Q: The target is a DUF4410 domain-containing protein from Acetobacteraceae, with this sequence: MERRPHPKGQTRSDLTNKGLRASMQSGYLTRRLTLLMPFALAACGGEPPQSFPPLRFNDLPPIQLNVASIEIEQRFFPSGMAPDVSNKAPEPPIEALKAMANDRLQAFGTANKAIFGIQDASMMRENDIVTGSFAVSLTILDDNGAQLGFAEARVQSRHVGRIHDIRPVLYDMTNAMMNDMNIEFEYQIRHNLKAWLTDGAAPDTAVEQAPLEQPPAR

The starting design is a 68-residue minibinder: DYDERVVPFSRPARSAAEAEREAAEYERYRRRNRRDDYDPNAEIRSRYRYDPDRRTLYPRYEYRRRYR

Where does it sit?

A: Along a target strand, Arg154 to Val160, and against a helix that includes Asp180, Ile183, Glu184 and Tyr187. All structures and outcomes here are computed by a model, not measured. Each step alters the template, meaning the best design so far.

Q: Binder Arg5, in the first strand, lies against target Ser157 and Ala176 and forms a salt bridge with Asp180. What does p.Arg5Met do?

A: It is inferior by the score, and no reliable pose emerges. Methionine keeps a long side chain but offers the carboxylate no polar partner, which may be the cost.

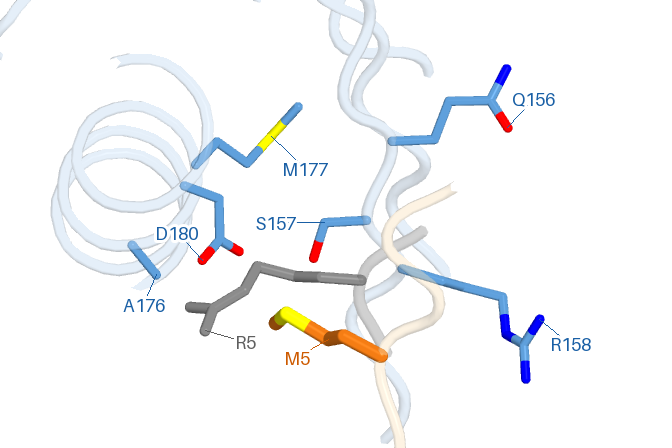
Binder p.Arg5Met near target Ser157, Ala176 and Asp180, with the old side chain gray, the new one orange and target residues blue. These views use one predicted model apiece and draw its polar contacts as dashes; only those that persist from model to model count as bonds in the text.

Q: And p.Phe9His? This phenylalanine, on the same binder strand, has no consistent target contact.

A: The variant comes out behind in the prediction and cannot be placed with confidence. The contacts don't explain why.

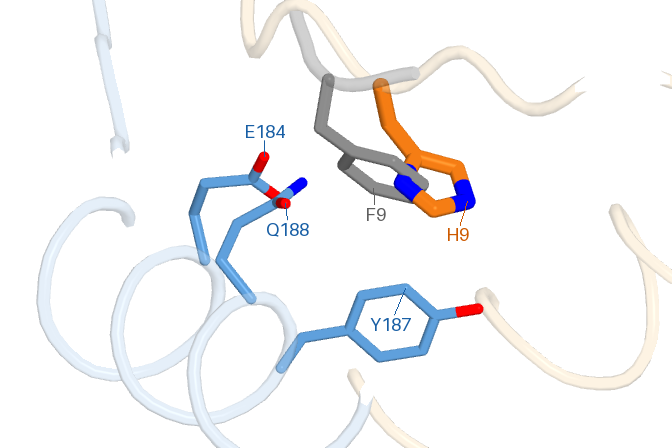
Binder p.Phe9His near target Glu184, Tyr187 and Gln188.

Q: What about p.Arg5His, again replacing the partner of target Asp180?

A: It is superior by the score and becomes the template. His5 still rests on target Ser157 and Ala176, and hydrogen-bonds to Asp180. Binder Tyr63 also gains a hydrogen bond to Asp180, while Tyr2 loses one to target Arg158. Two neutral donors may more than replace the salt bridge in this pose.

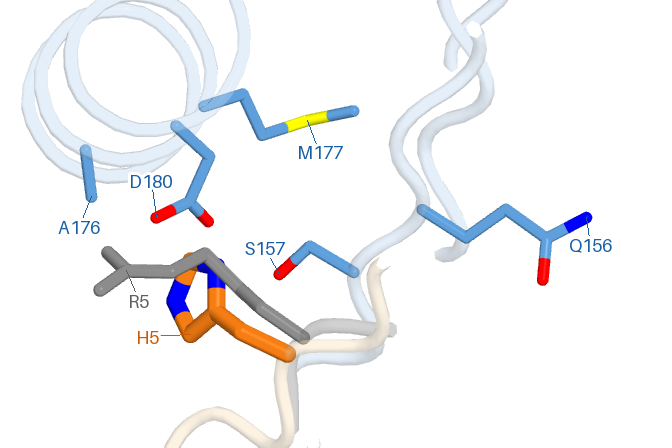
Binder p.Arg5His beside target Ser157, Ala176 and Asp180.

Q: Glu22, in the binder's first helix, only grazes target Tyr187. How does p.Glu22Leu fare?

A: In the prediction it comes out behind, with an uncertain pose. So faint a contact offers no clear explanation.

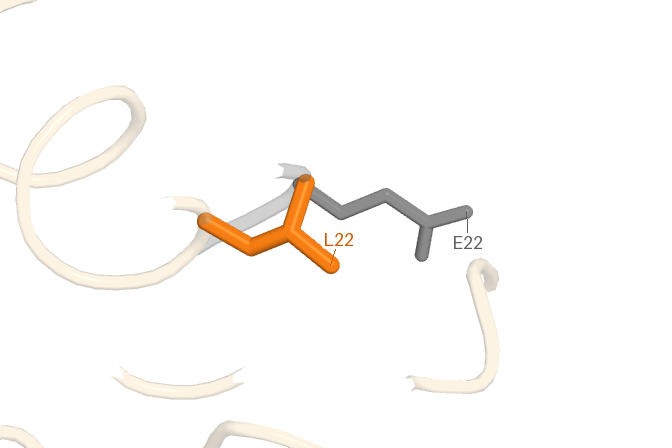
Binder p.Glu22Leu, with no target residue near enough to draw.

Q: Next is p.Arg35Gly/p.Pro59Ile. Binder loop residue Arg35 touches target Phe57 and Leu60, pairs with Asp59, and hydrogen-bonds to Asn179 and the Arg56 backbone. Pro59, in the binder's third strand, has no lasting contact. What happens?

A: The pair comes out far ahead in the prediction and is carried forward. Neither new residue steadily touches the target, but the binder shifts: its Phe9 meets target Tyr187, its Asn33 meets Ile183, and its Tyr29 hydrogen-bonds to the Ile183 backbone. Releasing the loop may let the helix settle, and isoleucine suits a strand better than proline, but their contributions can't be separated.

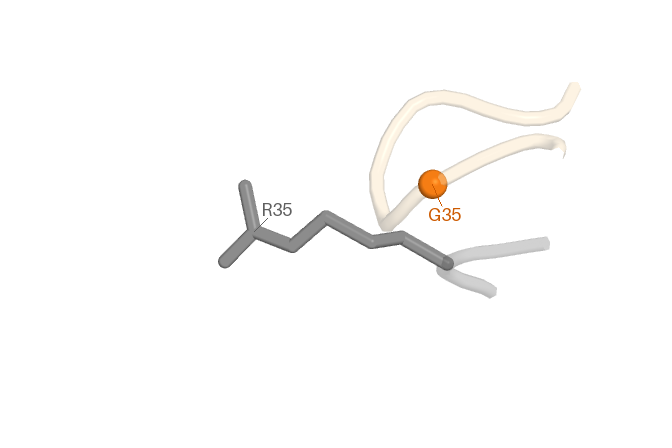
Binder p.Arg35Gly, with the old binder overlaid on the new pose and no target residue near enough to draw.

Q: Binder Arg11, in the first strand, brushes target Tyr187 and His191. What comes of p.Arg11His?

A: By the score, it is inferior. The pose shifts, and histidine only skims target His191 and Asn192. These marginal contacts leave the cause unclear.

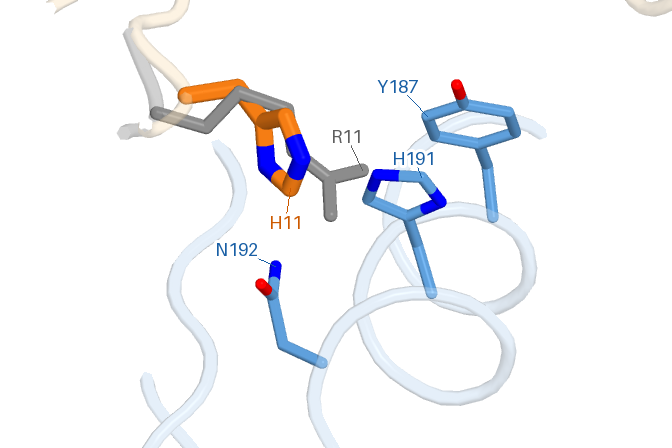
Binder p.Arg11His near target Tyr187, His191 and Asn192.

Q: Tyr26, on the binder helix, hydrogen-bonds to target Glu184 and presses against both it and Tyr187. What about p.Tyr26Gln?

A: That step is far inferior by the score. Glutamine keeps Tyr187 but loses Glu184. Binder Arg11 gains contact with target His191, while binder Tyr67 loses its hold on target Pro168 and Val169. The aromatic ring probably fills this surface in a way a flexible amide cannot.

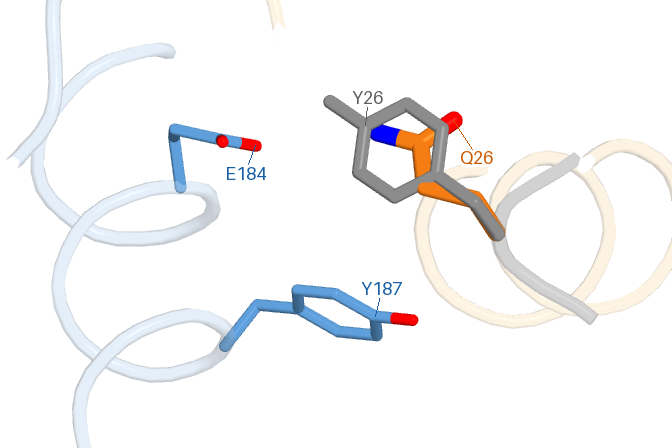
Binder p.Tyr26Gln beside target Glu184 and Tyr187.

Q: In the current template, binder His5 touches only target Ala176. What does the reversal, p.His5Arg, give?

A: It comes out ahead in the prediction, so the template takes arginine back. With a shift in pose, Arg5 lies along target Ser157, Ala176 and Met177 and forms a salt bridge with Asp180. Binder Tyr63 leaves Asp180, and binder Asp3 stops packing against target His159. Histidine's hydrogen bond to Asp180 is already gone before this step, which may explain why the preference reverses.

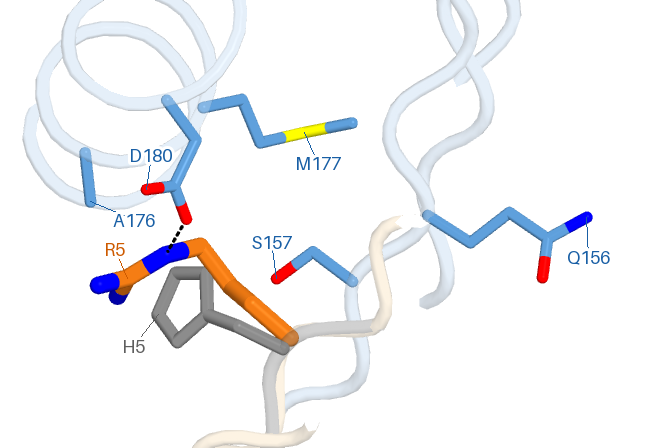
Binder p.His5Arg beside target Ser157, Ala176, Met177 and Asp180.

Q: And p.Tyr2Arg/p.Tyr26Asp? Binder Tyr2 pairs backbones with target Val160 and leans on it, while Tyr26 holds target Glu184 and Tyr187.

A: This comes out far behind in the prediction, with no dependable pose. Charge repulsion is plausible at both sites, with Arg2 near target Arg158 and Asp26 near Glu184, though neither substitution is tested alone.

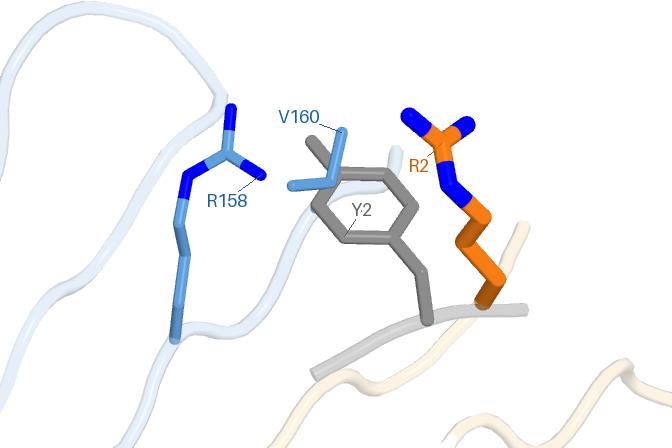
Binder p.Tyr2Arg near target Arg158 and Val160.

Q: Binder Asp3, in the first strand, hydrogen-bonds to target His159, and Arg11 just reaches target His191 and Asn192. How does p.Asp3Tyr/p.Arg11Ile do?

A: By the score it is far inferior. The binder adopts a different pose, with Tyr3 against target Ser157, His159, Met173 and Ala176, and Ile11 against His191. The added nonpolar contact apparently fails to make up for the lost hydrogen bond or the rearrangement.

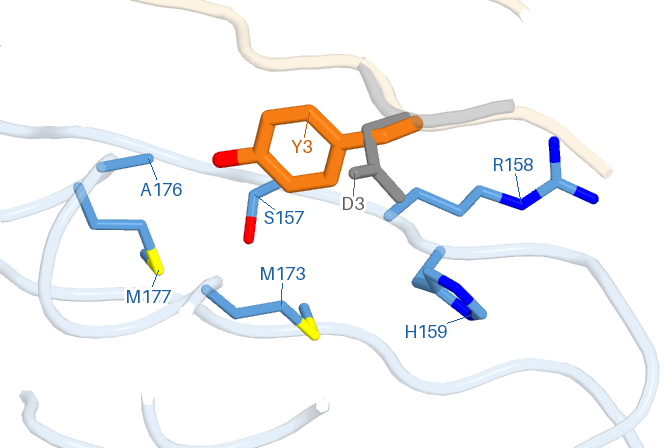
Binder p.Asp3Tyr near target Ser157, His159, Met173 and Ala176, with the old binder overlaid on the new pose.

Q: What about p.Tyr26Gln/p.Asn33Arg? On the binder helix, Tyr26 meets target Glu184 and Tyr187, and Asn33 meets Ile183.

A: The combination comes out far behind in the prediction. In a shifted pose, Gln26 touches Tyr187 and does hydrogen-bond to Glu184. Arg33 keeps Ile183 and forms a salt bridge with target Glu186, but nears the like-charged target Arg104. Binder Val7 and Phe9 gain contacts, while Tyr29 loses its hydrogen bond. Since p.Tyr26Gln is costly alone, the missing ring is a likely contributor.

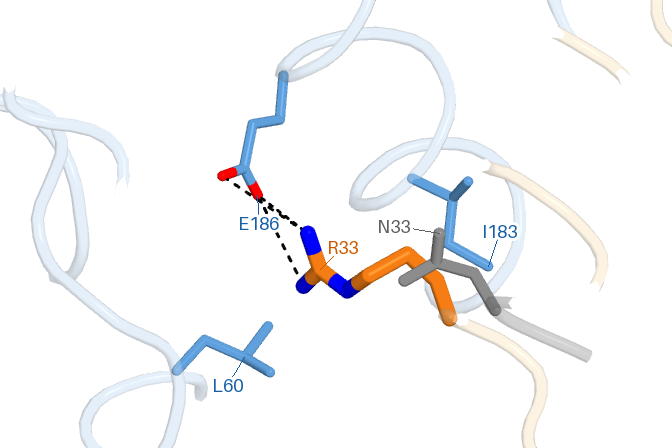
Binder p.Asn33Arg near target Leu60, Ile183 and Glu186.

Q: Glu25, on the binder helix, hydrogen-bonds to target His191. What does p.Glu25Arg do?

A: It is far inferior by the score, and its placement is uncertain. Arginine cannot accept a hydrogen bond as glutamate can, so it probably forfeits that link.

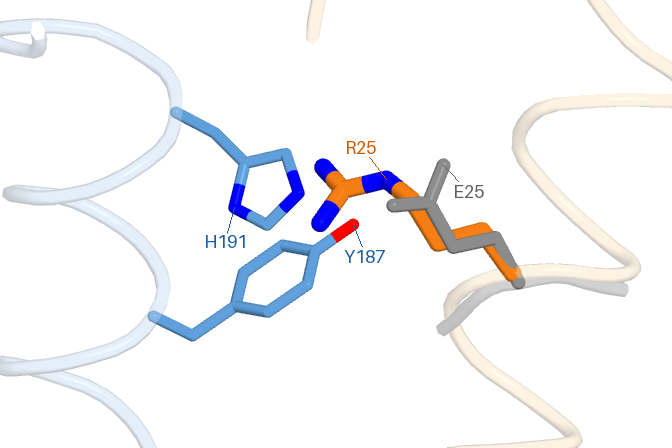
Binder p.Glu25Arg near target Tyr187 and His191, with the variant overlaid on the earlier pose.

Q: Binder Arg30, on that helix, forms salt bridges with target Asp180 and Glu184 and touches Ile183. What follows from p.Arg30Asn?

A: The two designs are about level by the score, and the template stays. Asn30 makes no steady contact, but the pose shifts and binder Arg34 takes up Asp180 and Ile183. One helical turn away, it seems to compensate.

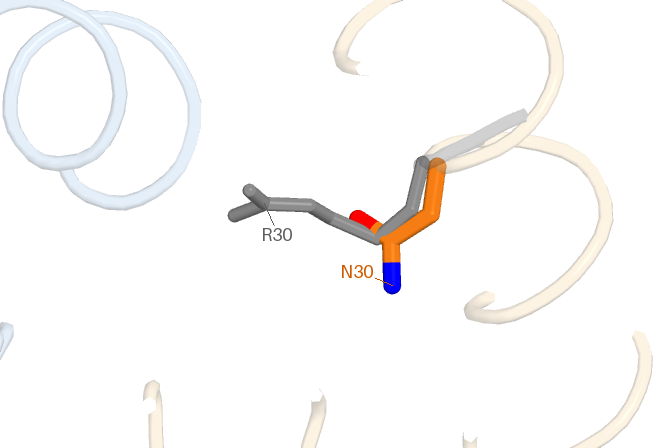
Binder p.Arg30Asn, with the old binder overlaid on the new pose and no target residue near enough to draw.

Q: And p.Asn33Thr/p.Arg65Gln? Binder Asn33 rests on target Ile183, while Arg65, in the third strand, has no regular target partner.

A: The prediction puts this pair behind. The pose shifts, yet Thr33 still meets Ile183 and Gln65 gains no partner, so these contacts don't account for the loss.

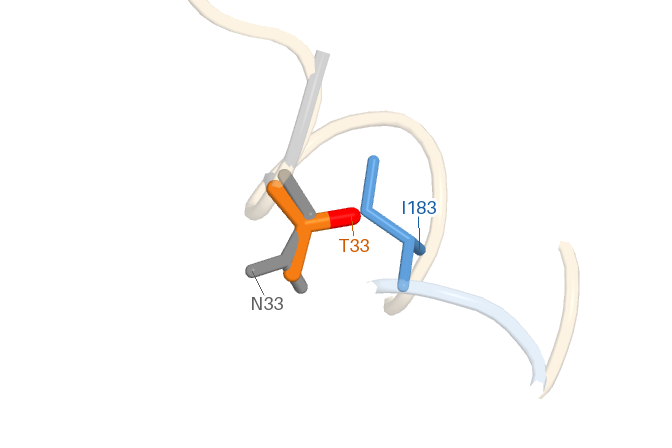
Binder p.Asn33Thr beside target Ile183, with the old binder overlaid on the new pose.

Q: Binder Val6, in the first strand, pairs its backbone with target Gln156. What about p.Val6Gln?

A: It comes out roughly even in the prediction and isn't kept. The hydrogen bond survives a shift in pose, presumably because it needs only main-chain atoms.

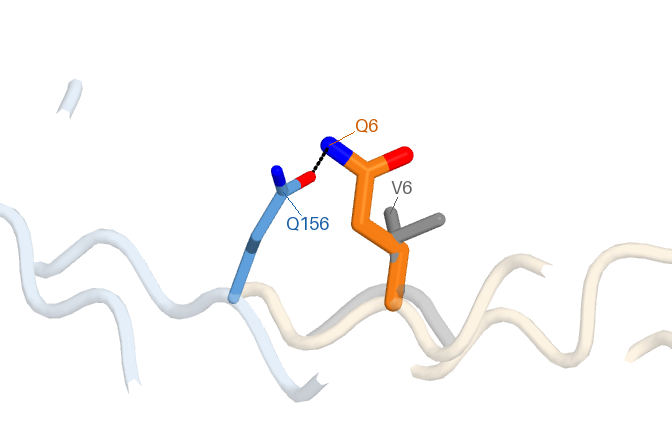
Binder p.Val6Gln beside target Gln156, with the old binder overlaid on the new pose.

Q: How does p.Glu22Trp/p.Arg65Pro fare, with binder Glu22 scarcely reaching target Tyr187 and Arg65 lacking a steady contact?

A: It is far inferior by the score. Trp22 lies on target Ile183 and Tyr187, but in a different pose, and Pro65 makes no steady contact. Proline may disrupt the third strand, or tryptophan's bulk may displace the binder.

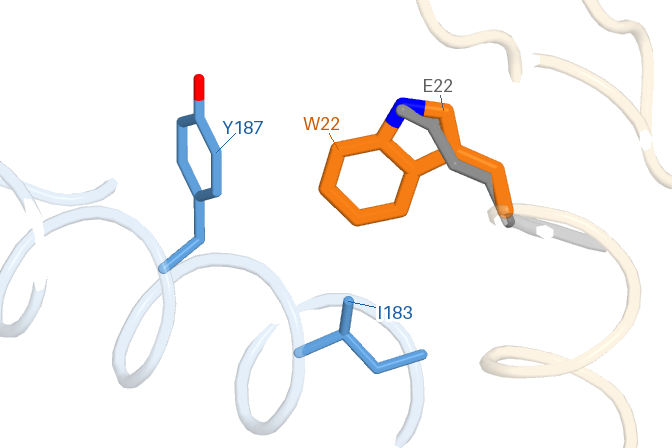
Binder p.Glu22Trp near target Ile183 and Tyr187, with the old binder overlaid on the new pose.

Q: Which design is best overall?

A: The one carrying p.Arg35Gly/p.Pro59Ile, with Arg5 restored. It comes out far ahead of the start in the prediction, with a confidently modelled interface: DYDERVVPFSRPARSAAEAEREAAEYERYRRRNRGDDYDPNAEIRSRYRYDPDRRTLYIRYEYRRRYR

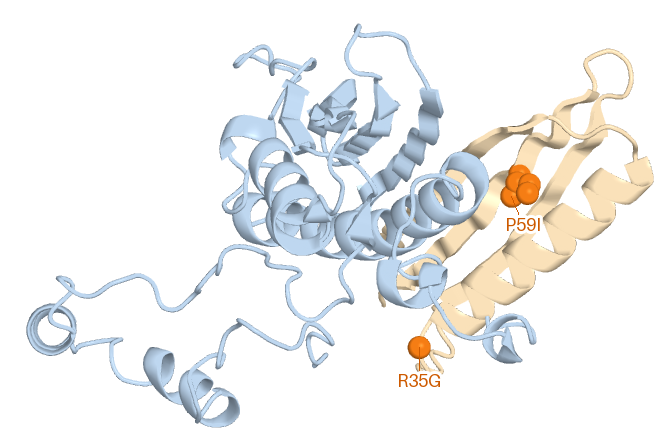
The final complex, with the target pale blue, the binder pale orange and the changes from p.Arg35Gly/p.Pro59Ile as orange spheres.

Q: What does this target want from a binder?

A: The predictions favor a strand whose positions 2, 4 and 6 pair backbones with target Val160, Arg158 and Gln156. Binder position 5 needs a polar partner for target Asp180, preferably arginine in the final pose, while Asp3 hydrogen-bonds to target His159.

Against the target helix, they favor the binder aromatics Phe9, Tyr26 and Tyr29 around Tyr187, with Tyr26 also engaging target Glu184, and an acceptor such as Glu25 for target His191. Binder Arg30 serves target Asp180 and Glu184, though a nearby arginine may stand in, and position 6 tolerates glutamine. Binder Gly35 and Ile59 are favored as a pair despite making no steady contact.

The predictions argue against losing the binder's ring at 26, reversing the charge at 25, or placing methionine at 5, histidine at 9 or 11, or leucine at 22. Bulky aromatics at 3 or 22 also warrant caution, though both appear only in paired substitutions: more contact at one residue need not improve predicted binding when the whole pose changes.